# Mutating a nanobody against a tautomerase family protein

The target is a tautomerase family protein: MPMTHVSMRKGQPAAFRAAVLEAIHESLQKSLDVHPEAFFMTISEHEDANFHANMTYPFVRSPNLLLIQITLTAGRSTGDKQRFYRNLVARLEAGSGIKPADVFINLIEVASENWSPGNGLPIATALQPDAAHGPG

The starting nanobody, numbered sequentially along its chain: EVQLVESGGGLVQPGGSLTLSCAASGFTFSDFNMAWYRQAPGKKRELVAYIYKNGDIYYMKSVKGRFTISRDNAKNSVYLQMNSLRAEDTAVYYCAAKSIPTGISYWGQGTLVTVSS

In silico complex, binder last:
């Protein structure tokens, strides 16, 4: 169950922002086995004065730099995470033209007990097949 | 007018096979992810198989290895090959078209599959 936040500079068209979100979800599903319906993503657009990032460390970047922070349940292997980084960068370039050096990824792993996706329910209860059966 | 029309449902014995088809019209088929859902009596509707527009595929655990989803963009169609059918596969099966960028979902009317000994 991931929760995603993307920070970018203002000025990108809606189609570009949609392509970024699609690439993130597809990469999460492909590389980290995220359920196709499990997408909870926001984009924050910033004025230039509010977007302060080093443009030459550790790589030379452009104004199209994306800061991508993804919180996910713990338990994925290092190998799966590394495949996810490569897959996400490739899909972003193919779908939106963003260069690899402009993709900054941070994963935050959180124990399952620290997730409540709605109704005040723990994630294990909320995802049980019978939990959504009756609204009462 | 958007339409998703399922066909191929019916009565089949356990261990048998069935192919479901879904013909789509009224939208750009190649821009959508496609899926099959099912709903048994007294149960919530559940995702069975999901095929992304780029060809990536997801299966629910209980059908993986028995069911195969495929799509044909030239025919605006999605298919579900169901093999080794079990009584618990009995449900109304729905075709769905999904767009993540827009949040749009289109649904078919469903086709009944009954697996009975």
């Amino acid at each position: 169950m991931p929760m995603t936040h993307v920070s970018m500079r203002k000025g990108q068209p809606a189609a570009f922002r949609a392509a970024v979100l699609e690439a993130i979800h597809e990469s999460l599903q492909k590389s980290l086995d995220v359920h196709p319906e499990a997408f909870f993503m926001t984009i924050s657009e910033h004025e230039d004065a509010n977007f302060h990032a080093n443009m030459t460390y550790p790589f030379v970047r452009s104004p199209n730099l994306l800061l991508i922070q993804i919180t996910l349940t713990a338990g994925r292997s290092t190998g799966d995470k590394q495949r996810f980084y490569r897959n996400l960068v490739a899909r972003l370039e193919a779908g939106s033209g963003i260069k690899p050096a402009d993709v900054f990824i941070n994963l935050i792993e959180v124990a399952s007990e620290n997730w409540s996706p709605g109704n005040g329910l723990p994630i294990a209860t909320a995802l049980q097949p019978d939990a959504a059966h009756g609204p009462g | 007018e958007v339409q998703l029309v399922e066909s191929g449902g019916g009565l089949v014995q356990p261990g048998g096979s069935l192919t479901l088809s879904c013909a789509a019209s009224g939208f750009t088929f190649s821009d959508f992810n496609m899926a099959w859902y099912r709903q048994a009596p007294g149960k919530k509707r559940e995702l069975v198989a999901y095929i992304y527009k780029n060809g990536d595929i997801y299966y629910m655990k209980s059908v993986k290895g028995r069911f195969t989803i495929s799509r044909d963009n030239a025919k605006n169609s999605v298919y579900l090959q169901m093999n080794s059918l079990r009584a618990e596969d009995t449900a109304v099966y729905y075709c769905a078209a999904k767009s993540i960028p827009t949040g749009i979902s289109y649904w078919g009317q469903g086709t009944l599959v009954t697996v009975s000994s």

All structures and binding changes here are computed predictions, not experimental observations.

## The CDR2 contact patch

What is the expected effect of the binder mutations Y52S and D56Y on binding?

Prediction: They diminish it greatly. In the starting design, which serves as the parent, Y52 hydrogen-bonds to target H25 and lies against H25, E26 and Q29, while binder D56 forms salt bridges with target K30 and R91. The mutant has no reliable modelled pose. Losing either the ring or the charge could be responsible, and neither mutation is kept.

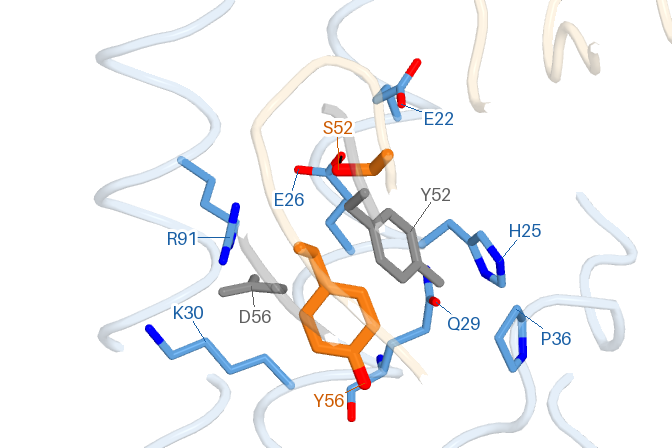
Y52S and D56Y near target H25, E26, Q29, K30 and R91, with old side chains gray, new ones orange and target residues blue. These views use one predicted model apiece and draw its polar contacts as dashes; the description keeps to bonds found in a majority of the models.

How does Y52D with K53N rate as a change to the binder?

Prediction: Very harmful, most likely. The pair removes the Y52 ring and the salt bridge from binder K53 to target E22, and the binder can no longer be placed with confidence. A more negative loop may suit the target's acidic E22 and E26 poorly. The parent stays.

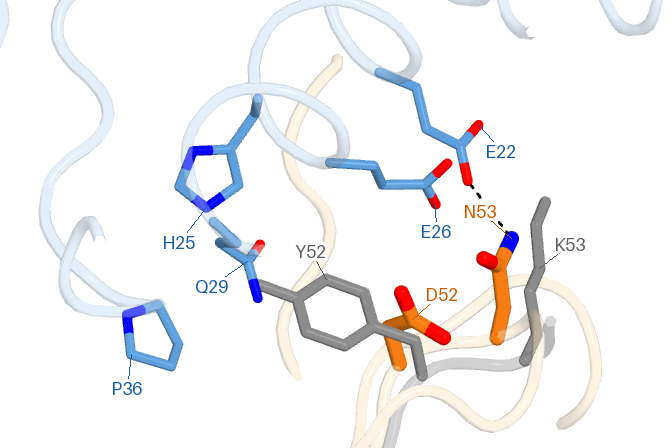
Y52D and K53N beside target E22, H25, E26 and Q29.

## CDR3 position 99

Does S99H favor binding or disfavor it?

Prediction: Neither, it seems. Serine makes no lasting contact with the target here, nor does histidine, which probably explains the indifference. The parent keeps S99.

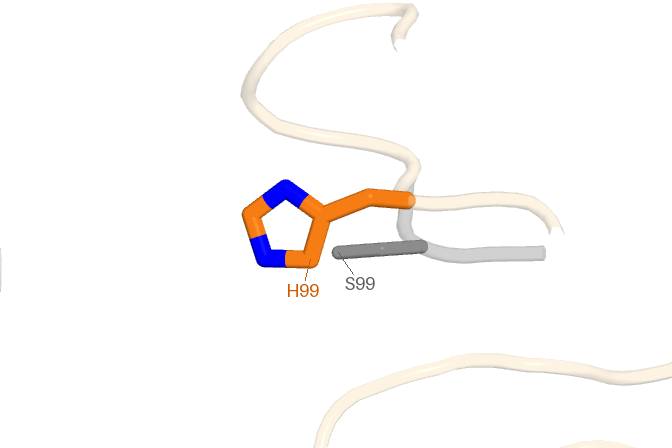
S99H, with no target residue near enough to be drawn.

## CDR2 along the target's helix and loop

Is the D56Y design a poorer binder than the parent?

Prediction: No, a roughly equivalent one. The salt bridges to target K30 and R91 go, but tyrosine rests against target E26, K30 and R91 and hydrogen-bonds to N87 and R91, apparently an even trade. D56Y is not kept, though its neutrality suggests that Y52S drove the loss when the two were paired.

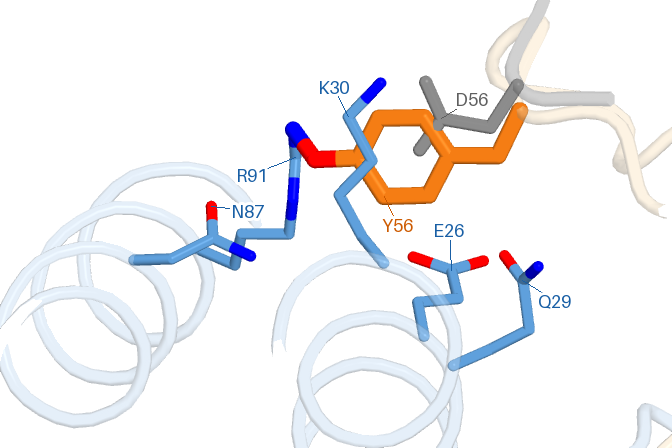
D56Y among target E26, Q29, K30, N87 and R91.

What is Y52R expected to do to binding?

Prediction: Diminish it. Like tyrosine, arginine touches target H25, E26 and Q29 and hydrogen-bonds to H25. It even adds a hydrogen bond to Q29, although binder P101 loses contact with target E22. A flexible, charged chain may fit this helix surface less well than a rigid ring. Y52 stays.

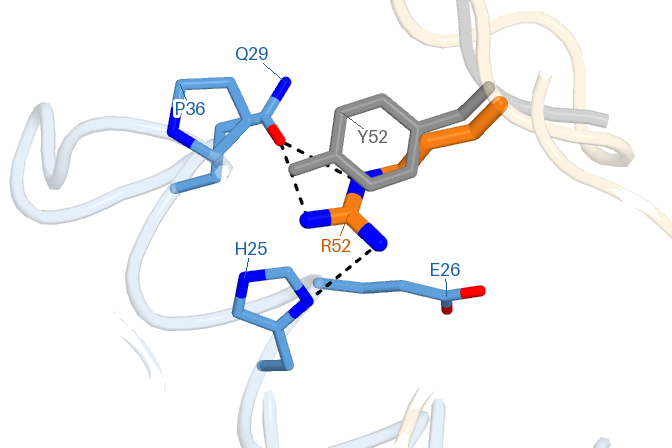
Y52R beside target H25, E26, Q29 and P36.

How does Y58L rate as a modification?

Prediction: Very harmful, most likely. The parent's Y58 sits against H35 and P36 in a target loop, and with leucine no dependable pose emerges. Flat aromatic rings often stack well on histidine and proline, which a shorter, branched side chain may be unable to match. The mutation is dropped.

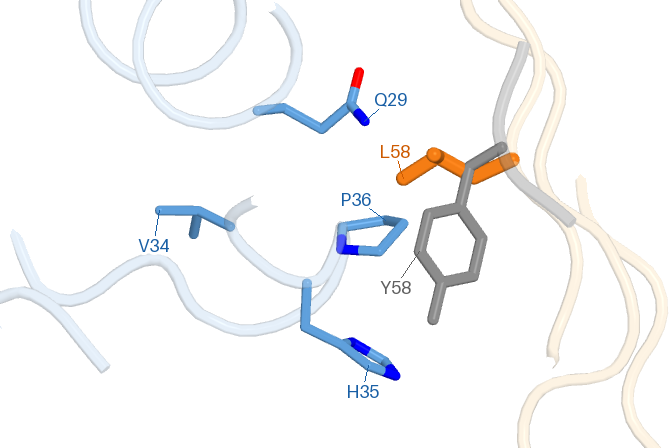
Y58L near target Q29, V34, H35 and P36.

Do Y52R and Y58I together favor binding or disfavor it?

Prediction: They strongly disfavor it. The binder gives up both the ring on target H25, E26 and Q29 and the ring on target H35 and P36, and its placement becomes uncertain. This agrees with the earlier single mutations at these positions. The parent is unchanged.

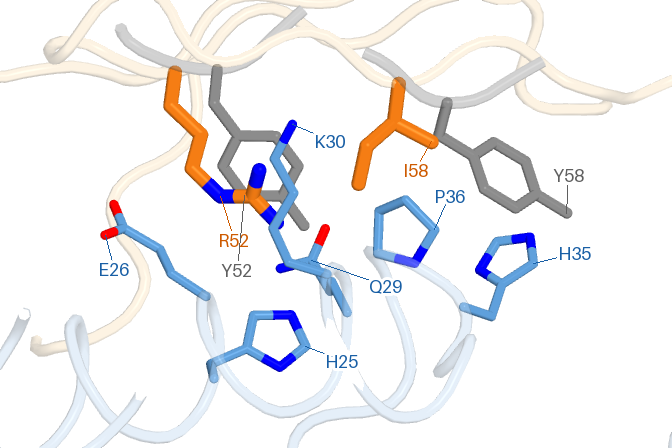
Y52R and Y58I with target H25, E26, Q29, H35 and P36.

Is the Y58W design a poorer binder than the parent?

Prediction: No, it is a better one. Tryptophan preserves tyrosine's contacts with target H35 and P36 and also reaches target Q29. Set beside the leucine result, this suggests that the site rewards a broad aromatic face more than hydrophobicity alone. Y58W is carried forward.

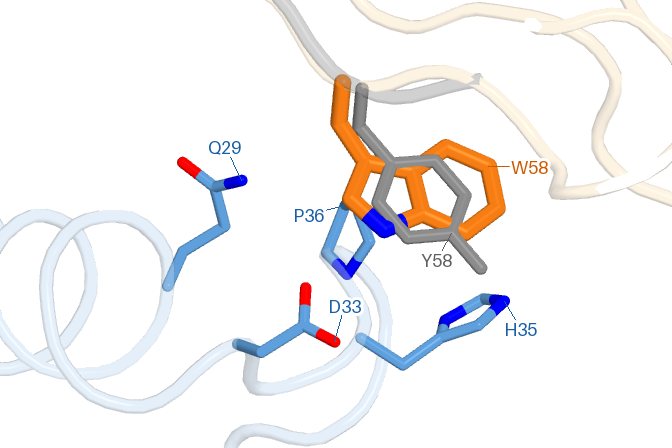
Y58W beside target Q29, D33, H35 and P36.

What effect should N54T and D56N have on binding?

Prediction: They should enhance it. Binder N54 only grazes target E26 and R91, whereas T54 lies against E26 and hydrogen-bonds to it. At binder position 56, a salt bridge to target R91 gives way to a hydrogen bond to target Q29. The pose shifts, bringing binder L47 onto target E37 and binder I100 onto target E22. Neutral polar groups may suit this helix face, but the credit cannot be divided. Both mutations join the parent.

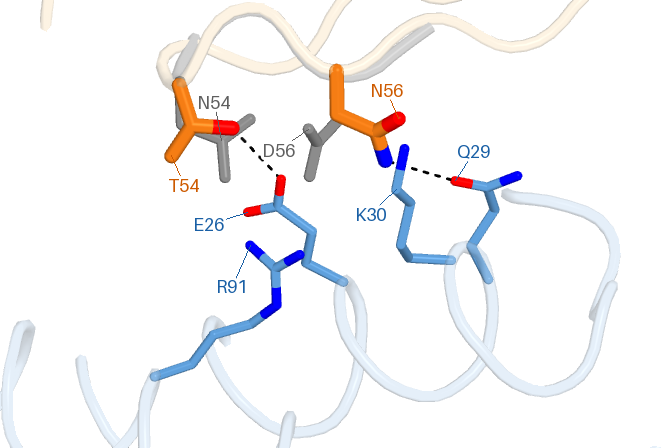
N54T and D56N near target E26, Q29, K30 and R91.

## The surface shared by the CDR loops

How does I100R rate as a change to binding?

Prediction: Harmful, most likely. Isoleucine touches target E22 and H25, while arginine touches H25 and F39. Binder Y52 gains contact with target P36, and binder N56 with target K30 and the E26 backbone. However, binder L47, W58 and P101 lose their contacts with target E37, Q29 and E22, respectively. The long, charged side chain seems to disturb the wider fit, and I100 stays.

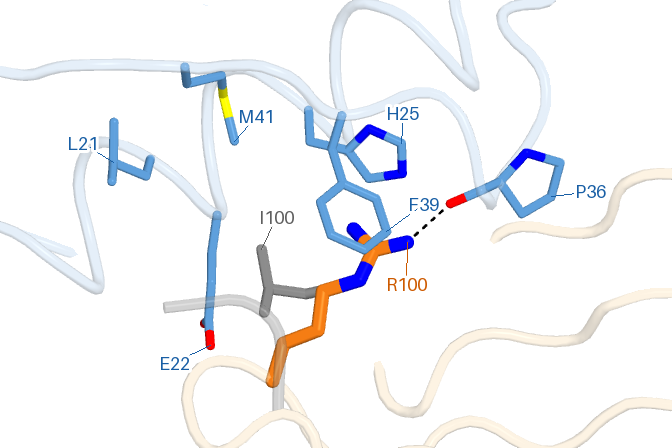
I100R among target L21, E22, H25 and F39.

Do I57T and G103L favor binding or disfavor it?

Prediction: They favor it. Neither original residue holds a steady contact. T57 merely brushes target Q29, but L103 settles against target F39, and binder I100 trades target E22 for F39 as well. A hydrophobic cluster around that phenylalanine is a plausible explanation, although no design isolates G103L. Both mutations are carried forward.

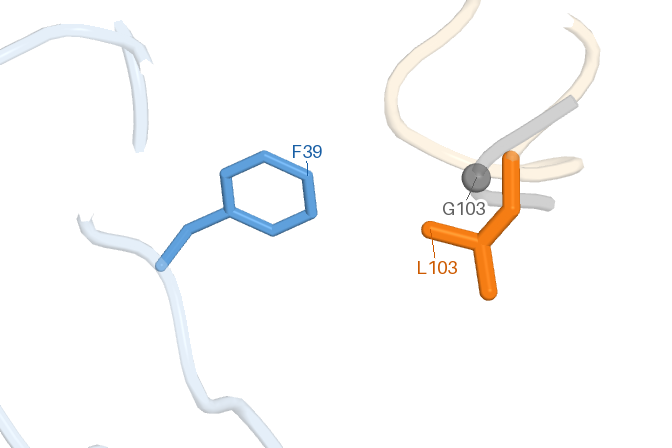
G103L next to target F39.

Is the design with T57Y and P101L a poorer binder than the parent?

Prediction: Yes, a much poorer one. Binder position 57 only skims target Q29 with either side chain. Binder P101 rests on target A18 and E22, whereas leucine retains only A18, and binder Y52 loses its hydrogen bond to target H25. Proline may hold CDR3 in a helpful shape, but T57Y could share the blame. Neither is kept.

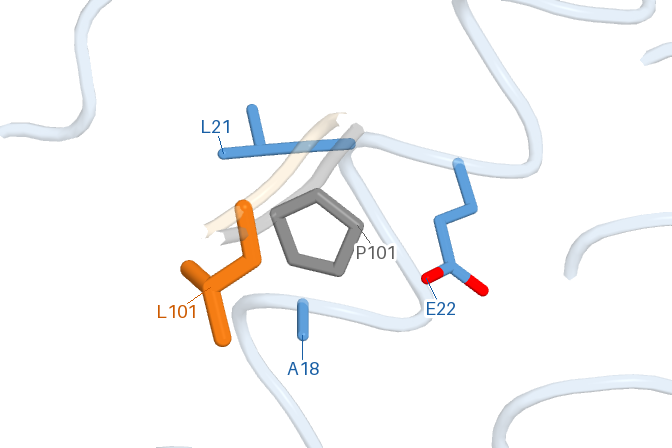
P101L beside target A18, L21 and E22.

What is the expected effect of D31S with N56S?

Prediction: Weaker binding. In CDR1, D31S removes a glancing contact with target E22. In this parent, N56 both touches and hydrogen-bonds to target E26; serine keeps the bond but leans on target K30 instead. Target E22 also loses packing from binder P101 and gains it from binder K53. These modest changes do not clearly explain the loss. The parent stands.

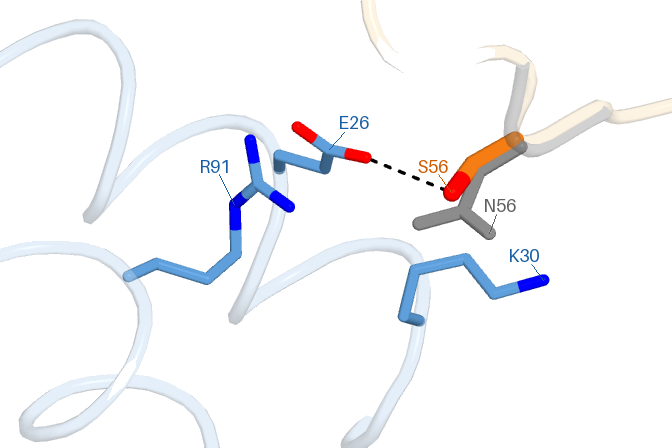
N56S near target E26, K30 and R91.

How does D31S rate when paired with N56Y?

Prediction: Very harmful, most likely. S31 again has no stable contact, and Y56 lies against target Q29 and K30 without the hydrogen bond to target E26. Only position 56 differs from the previous design, so tyrosine appears to cause the extra loss. It was tolerated in the starting design, which suggests that its fit depends on the neighboring residues and the pose. Both mutations are dropped.

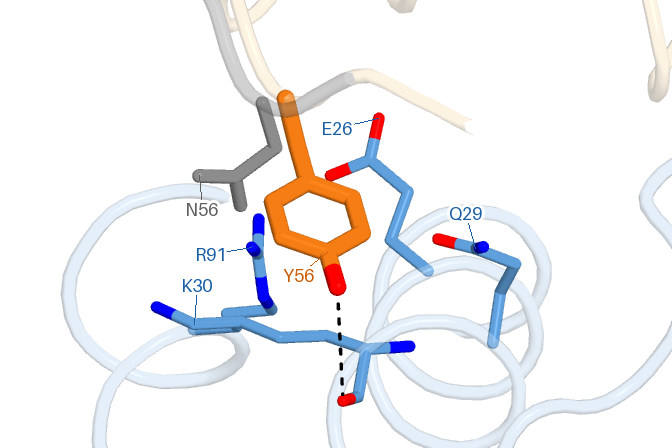
N56Y among target E26, Q29, K30 and R91.

Do Y52R and L103P favor binding or disfavor it?

Prediction: They strongly disfavor it. R52 adds a salt bridge to target E22 and hydrogen bonds to target Q29 and the H25 backbone, but loses tyrosine's packing on Q29. Binder N33 and T57 also gain hydrogen bonds. Meanwhile, target F39 loses contact with binder positions 100 and 103, and target E22 loses binder K53 and P101. The new polar bonds apparently cannot compensate. Since Y52R was unfavorable alone, both mutations may contribute, and neither is kept.

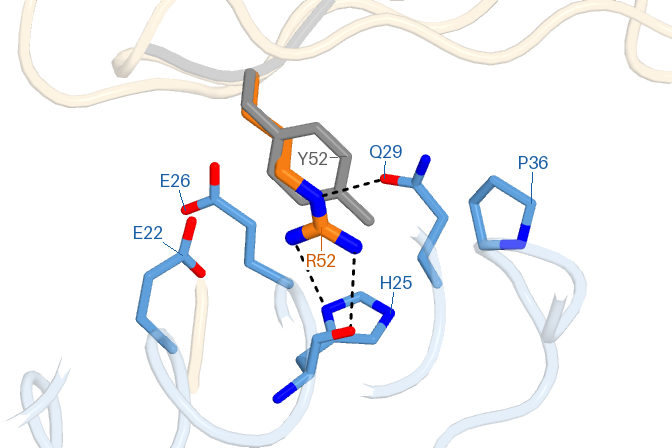
Y52R with target E22, H25, E26 and Q29.

## The whole interface

The best design carries N54T, D56N, I57T, Y58W and G103L. Its interface is modelled with confidence, and it is predicted to bind far better than the start.

Its sequence: EVQLVESGGGLVQPGGSLTLSCAASGFTFSDFNMAWYRQAPGKKRELVAYIYKTGNTWYMKSVKGRFTISRDNAKNSVYLQMNSLRAEDTAVYYCAAKSIPTLISYWGQGTLVTVSS

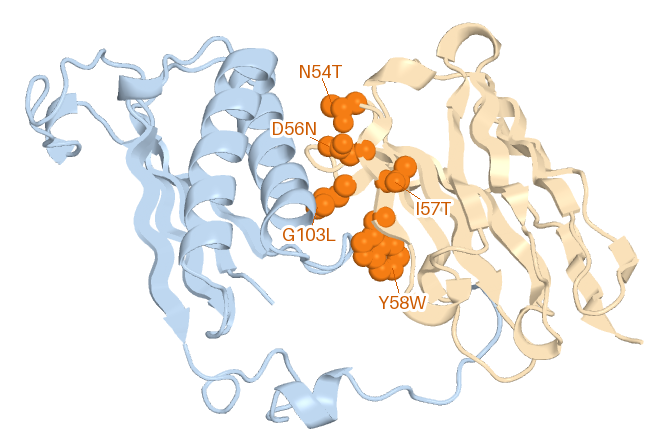
The final complex, with the target pale blue, the binder pale orange and the side chains that differ from the start as orange spheres.

What does this target want from a binder?

The predictions favor aromatic anchors in CDR2: tyrosine at 52 against target H25, E26 and Q29, and tryptophan at 58 across target Q29, H35 and P36. Between them, they favor the neutral polar pair T54 and N56, both hydrogen-bonded to target E26. Binder K53 supplies a salt bridge to target E22, though it is never tested alone.

In CDR3, the favored side chains are nonpolar: I100 on target L21, H25 and F39, P101 on target A18 and E22, and L103 on target F39. Binder Y37, L47 and Y50 cover the target loop from H35 to E37, but are never varied.

The predictions argue against removing the ring at 52 or 58, placing arginine at 100, or putting tyrosine at 56 in the remodelled CDR2. Replacing P101 or L103 also looks risky, on the evidence of paired mutations. Extra hydrogen bonds and salt bridges are not expected to help when they cost the aromatic and hydrophobic fit.